Side-chain swaps in a nanobody against an HxlR family regulator

A surface that mixes glutamates, lysine and arginine with exposed leucines asks two things of a binder: polar partners for the charges it covers, and a close nonpolar fit right beside them. That was the problem posed by this site on an HxlR family transcriptional regulator from Methanobacteriaceae. The structures were computed, and every effect on binding came from a prediction model's assessment of the interface, with nothing measured.

Target sequence: MKKIKDYDDNCPIDDTLKLISKKWVIFIIRDIFLGKKQFSEFLEEKTLSNRVLTDTLKFMEDNDLITKQVFENDIKTEYSLTQKGFNLNKILYNMLEYGINEVNSGNLSEKQKEELLNEYETLFKIND

Starting nanobody (VHH): QVQLVESGGGLVQPGGSLRLSCAASGFTFRAYGMNWVRQPPGKGLEWVSGISSNGKFKVYADSVEGRFTIIRDNDKKMVYLQMTSLKTEDTAVYYCAKDKLISYLGGGKNLDHEGQGTQVTVSS

In silico complex, binder last:
């Protein structure tokens, strides 16, 4: 009988972590929900190099989180979410909810927390 | 390069109204929250108001709540500040500022501004 390992190699949570623990993956998903589509847009306001972004986007394509469309006429490449990538929306929202409610680095009032979370429910299409 | 151009300031009497405009370019405007900040004479910058990227979440400093309204138009890449019931203490240079992506709007630690600002003077 083959022994089962004592750690979470076979846990579905680990399967998810292998995708979203890669640096920048969850932030690129966030950016796409906020309307960013192009390589240069993903670099805005980040300390992320072109090489790291290239590698991250390739990783995300290889794992079916995003798809790339090349517009030959305009020398333009746009990225969008696959359904698998889109389905990270609830995880992204729950990270924001925890950060706002439990960490609260912004020192928000309860009213401000509610308003901000309602905004992100809409942006990340949580209720539809 | 991020560019923010403020306009619409002027001289008004106490109780008057004014609408400030901010034209934005050089970044993915629809993806970022936006703020208004102001600098009263001889003082540092203070935050006035913030608005989320889709315009549905708005927050105001206590000193202006109920009197000022922040509005954005993502198609035109514009932010506005509708000011009413102006007081002499509202006298300042007003700047619009791009927020960080997904940030605590209004609790806002990001008072970065890029433009020259627009002067608002409230005087009897």
């Amino acid at each position: 009988m083959k022994k089962i390992k004592d750690y979470d190699d076979n846990c579905p949570i680990d399967d998810t972590l292998k995708l979203i623990s890669k640096k920048w993956v969850i932030f690129i998903i966030r950016d796409i929900f906020l309307g960013k589509k192009q390589f240069s847009e993903f670099l805005e306001e980040k300390t992320l190099s072109n090489r790291v972004l290239t590698d991250t986007l390739k990783f995300m394509e290889d794992n079916d989180l995003i798809t790339k469309q090349v517009f030959e006429n305009d020398i333009k490449t746009e990225y969008s979410l696959t359904q698998k990538g889109f389905n990270l929306n609830k995880i992204l929202y729950n990270m924001l909810e925890y950060g706002i409610n439990e960490v609260n680095s912004g020192n928000l009032s309860e009213k401000q927390k509610e308003e901000l979370l309602n905004e992100y429910e809409t942006l990340f299409k949580i209720n539809d | 390069q991020v560019q923010l151009v403020e306009s619409g300031g002027g001289l008004v009497q106490p109780g008057g109204s004014l609408r400030l405009s901010c034209a934005a370019s050089g970044f993915t405007f629809r993806a970022y929250g936006m703020n208004w900040v102001r600098q009263p004479p001889g003082k540092g910058l203070e935050w006035v108001s913030g608005i989320s990227s889709n315009g549905k979440f708005k927050v105001y400093a206590d000193s202006v709540e109920g009197r000022f309204t922040i509005i954005r138009d993502n198609d035109k890449k514009m932010v506005y500040l509708q000011m009413t019931s102006l007081k002499t203490e509202d006298t300042a240079v007003y700047y619009c500022a791009k927020d960080k992506l997904i940030s605590y709007l209004g609790g806002g630690k990001n008072l970065d501004h890029e433009g020259q600002g627009t002067q608002v003077t409230v005087s009897s």

Residues are numbered sequentially along each chain, without an antibody numbering scheme. Each round made swaps in the current lead, the best binder up to that point, and was compared with it.

In round 1, S53V ranked better than the start and became the current lead. The binder's serine had only grazed target Leu34 and Leu123. Valine rested against Leu123 and made a backbone hydrogen bond to target Glu119 on the same helix. A small nonpolar side chain probably suited the leucine better than a hydroxyl did, although some contacts elsewhere were lost.

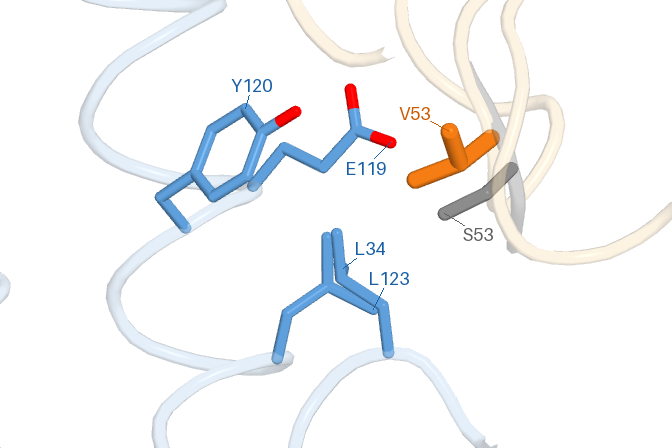
S53V near target Leu34, Glu119 and Leu123, with the old side chain gray, the new one orange and target residues blue. Each close-up shows one of several predicted models, with close polar atoms joined by dashes; only those that persist from model to model count as bonds in the text.

Round 2 tried S103G, which ranked worse. Serine had no stable target contact in the current lead, and glycine only brushed target Leu116. Nearby, binder Leu101 lost its packing against target Arg30 and Leu34, so glycine's flexibility may have unsettled this binder loop.

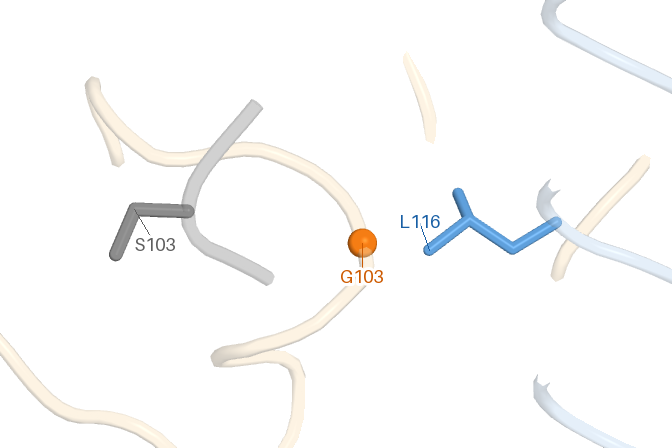
S103G near target Leu116, with the old binder overlaid on the new pose.

F57L and I102T together ranked better in round 3, and both were kept. Binder Phe57 had lain against target Gln112 and Glu115, whereas leucine met Leu108, Gln112 and Leu116, a more nonpolar set of neighbours. Binder position 102 traded packing against target Arg30, Leu96 and Tyr120 for a hydrogen bond to that arginine and a backbone hydrogen bond to the tyrosine. Binder Gly55 also gained a backbone hydrogen bond to target Glu119. Either swap, or both, could have supplied the gain.

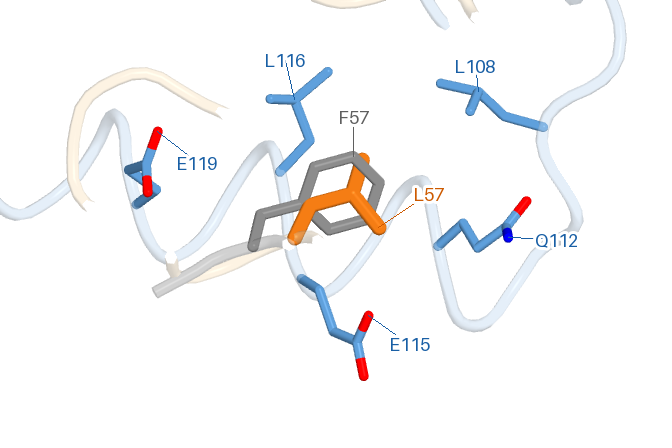
F57L among target Leu108, Gln112, Glu115 and Leu116.

Y104F left the ranking about where it was in round 4 and was not kept. Both rings lay against target Leu116, and phenylalanine also reached target Tyr120. The hydroxyl appeared dispensable.

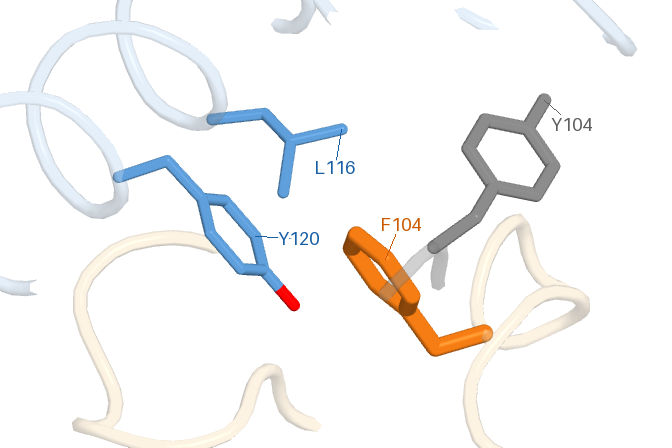
Y104F beside target Leu116 and Tyr120, with the old binder overlaid on the new pose.

In round 5, F27Y ranked level with the current lead and was set aside. Either ring only skimmed target Glu44, and the added hydroxyl found no hydrogen bond with the target.

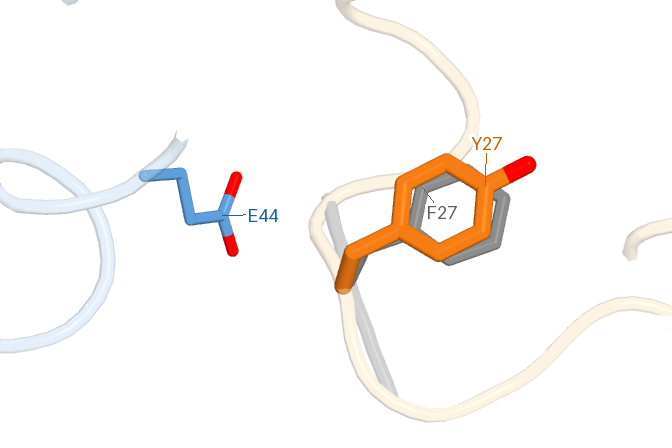
F27Y near target Glu44.

Round 6 brought S103M and no real change in rank, so serine stayed. Methionine exchanged a backbone hydrogen bond to target Tyr120 for packing against target Arg30, Leu34, Leu96, Tyr120 and Phe124. Meanwhile, the salt bridge between binder Lys98 and target Glu45 disappeared. Gains and losses may have cancelled, since filling this largely nonpolar patch brought no net benefit.

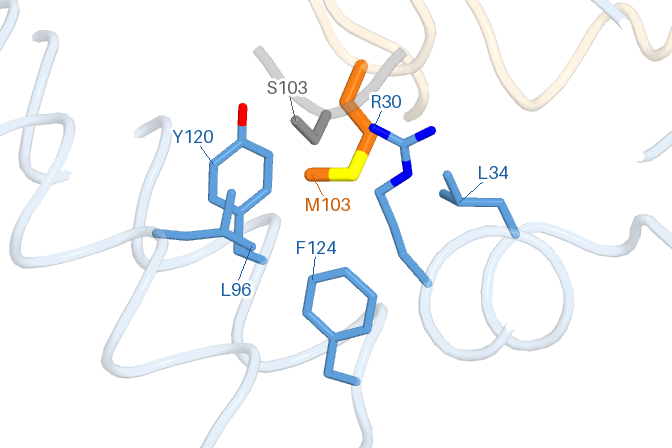
S103M among target Arg30, Leu34, Leu96, Tyr120 and Phe124.

The pairing of N54A and G55L ranked worse in round 7. Alanine kept asparagine's backbone hydrogen bond and packing with target Glu119, and added target Leu123. Binder Leu55, however, lost glycine's backbone hydrogen bond to Glu119 and hardly met that residue. The loop may need a backbone shape that glycine adopts easily, though the two swaps were not separated.

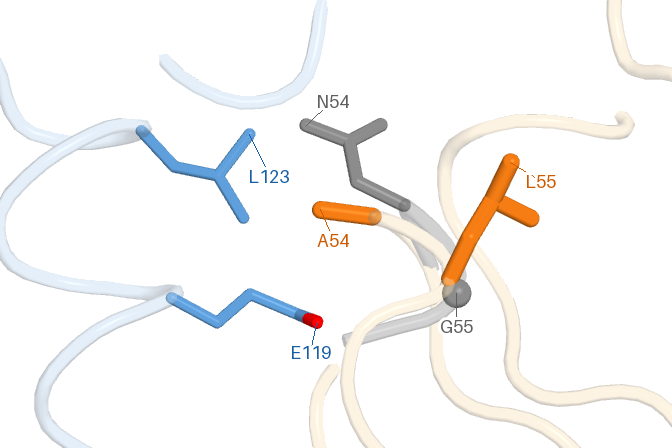
N54A and G55L beside target Glu119 and Leu123.

L105V, in round 8, ranked much the same and was dropped. Neither leucine nor valine held a lasting contact with the target.

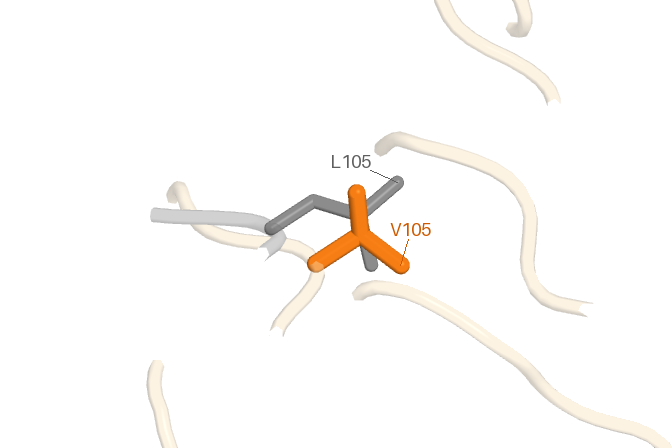
L105V, with no target residue near enough to draw.

Round 9 combined L57H with K98H and ranked far worse. Binder position 57 left target Leu108, Gln112 and Leu116 for Glu119, and binder Lys98's salt bridge to target Glu45 dwindled to a faint touch. The pose shifted, and binder Gly55 and Lys56 lost their backbone hydrogen bonds to Glu119. Histidine is more polar than leucine and, unlike lysine, is short and mostly uncharged, so either swap could have done the damage.

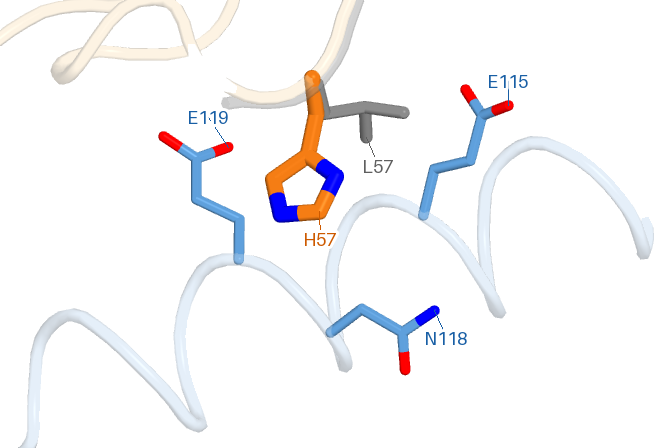
L57H near target Glu115, Asn118 and Glu119, with the old binder overlaid on the new pose.

With Y32Q and S52N, the round 10 design ranked far worse. Binder Tyr32 had hydrogen bonded to target Lys36 and Glu44 while lying against both and Glu45; glutamine kept only a slight contact with Glu45. Binder Asn52 failed to reproduce serine's hydrogen bond to target Glu119, and binder Val53 and Gly55 lost their backbone bonds to it too. Two parts of the interface were disrupted at once, leaving each swap's share unknown.

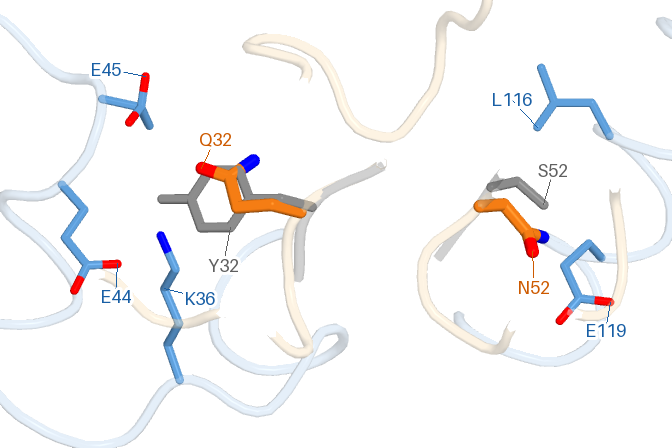
Y32Q and S52N with target Lys36, Glu44, Glu45 and Glu119.

N54L ranked better in round 11 and joined the current lead. Leucine preserved asparagine's backbone hydrogen bond and packing with target Glu119, and extended onto target Thr122 and Leu123. Binder Lys56 gained a hydrogen bond to Thr122 while leaving target Glu115. Fuller nonpolar coverage of this helix face was the likely benefit.

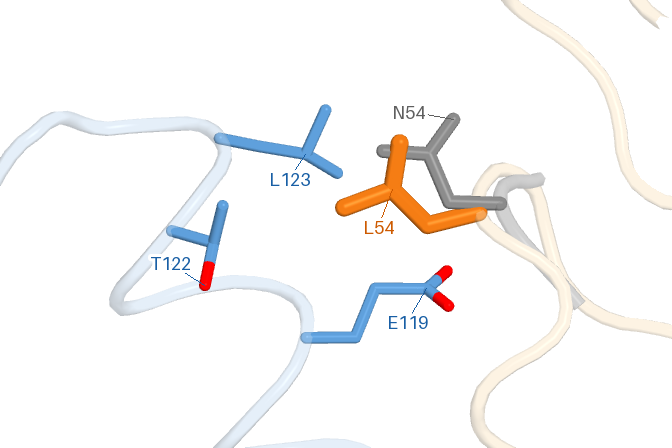
N54L beside target Glu119, Thr122 and Leu123.

Round 12 made the swap L54H, and the design ranked worse. Histidine retained the contacts with target Glu119 and Leu123 but missed Thr122. A flat, polar ring probably fitted this surface less well than leucine's branched hydrocarbon.

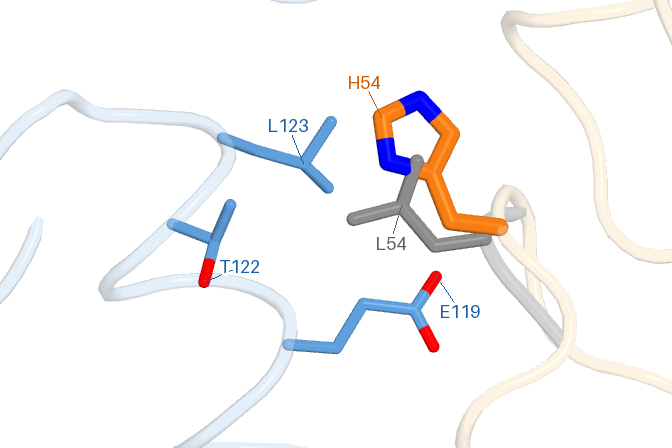
L54H beside target Glu119, Thr122 and Leu123.

In round 13, L105T made no appreciable difference to the rank and was not retained. Leucine had lacked a consistent contact, and threonine merely skirted target Gly106, Asn107 and Leu108.

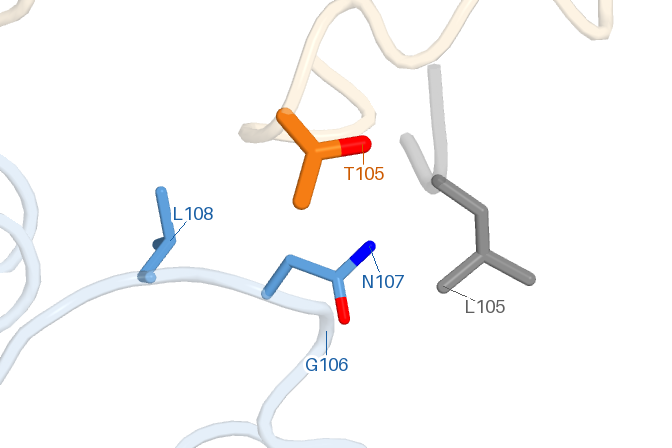
L105T near target Gly106, Asn107 and Leu108, with the old binder overlaid on the new pose.

Y32R and V59N ranked far worse in round 14. Arginine still lay against target Glu45 but lost tyrosine's hydrogen bonds and packing with target Lys36 and Glu44. Binder Asn59 formed a hydrogen bond to target Gln112, which valine had scarcely reached. The contacts pointed to the missing tyrosine, perhaps compounded by a positive charge near Lys36, but no variant changed that position alone.

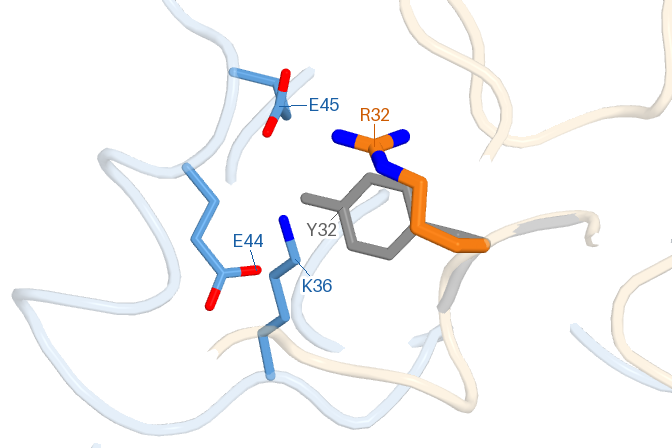
Y32R near target Lys36, Glu44 and Glu45.

Round 15 paired L57F with L105I and ranked worse. Phenylalanine kept leucine's contacts with target Gln112 and Glu115 but lost Leu116, and binder Gly55 lost its backbone bond to target Glu119. Binder position 105 remained without a stable contact. Because other swaps there had been neutral, L57F was the likelier cause.

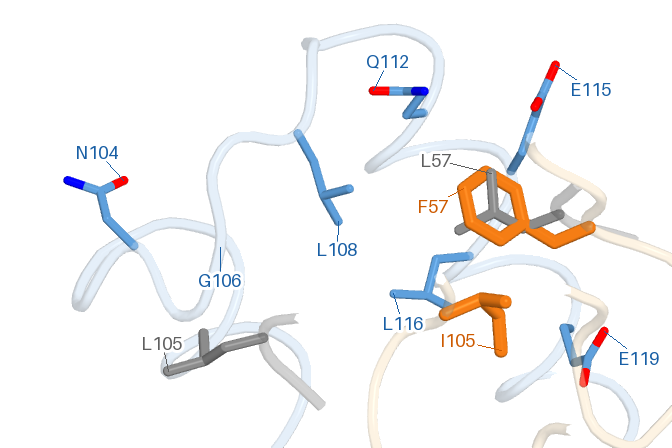
L57F and L105I with target Leu108, Gln112, Glu115, Leu116 and Glu119.

F27N ranked on a par with the current lead in round 16 and was not adopted. A glancing contact with target Glu44 gave way to equally faint ones with target Gln38 and Glu41. Binder Thr28 gained packing but lost a backbone hydrogen bond to Glu44, part of what seemed an even trade.

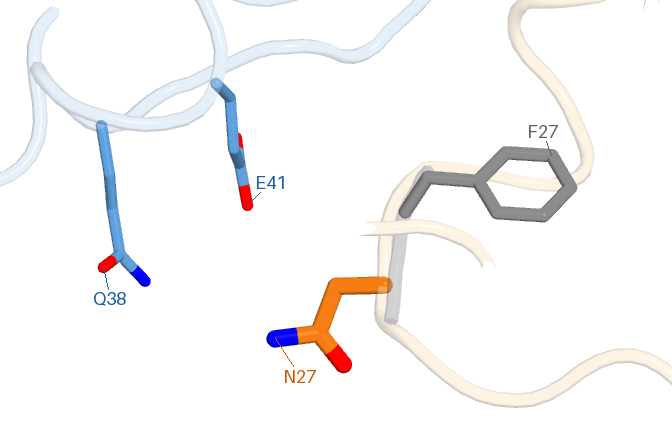
F27N near target Gln38 and Glu41, with the old binder overlaid on the new pose.

The best design overall came from round 11 and carried S53V, N54L, F57L and I102T. It ranked far better than the start, and its interface was predicted with moderate confidence.

Final sequence: QVQLVESGGGLVQPGGSLRLSCAASGFTFRAYGMNWVRQPPGKGLEWVSGISVLGKLKVYADSVEGRFTIIRDNDKKMVYLQMTSLKTEDTAVYYCAKDKLTSYLGGGKNLDHEGQGTQVTVSS

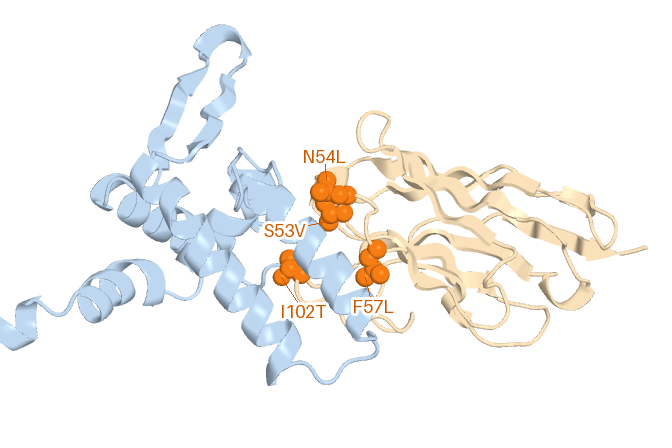
The whole final complex, with the target pale blue, the binder pale orange and side chains that differ from the start as orange spheres.

The predictions favored a binder that held two regions of the target. On the helix, target Glu119 took a hydrogen bond from binder Ser52 and backbone hydrogen bonds from binder residues 53 to 56. Around that polar anchor, aliphatic side chains were preferred: binder Val53 and Leu54 over target Leu123, with Leu54 also covering Thr122, and probably binder Leu57 against target Leu116. On the charged loops, the favored design set binder Tyr32 across target Lys36, Glu44 and Glu45, with binder Thr28 hydrogen bonded to Glu44 and binder Lys98 paired with Glu45.

Binder positions 27, 104 and 105 tolerated the single swaps tried, and binder Thr102 was never tested alone and had no firm contact in the final model. In the binder, the predictions argued against glycine at 103 and histidine in place of Leu54. On the less certain evidence of paired swaps, they also disfavored bulk at 55, rings at 57, and replacing Tyr32, Ser52 or Lys98.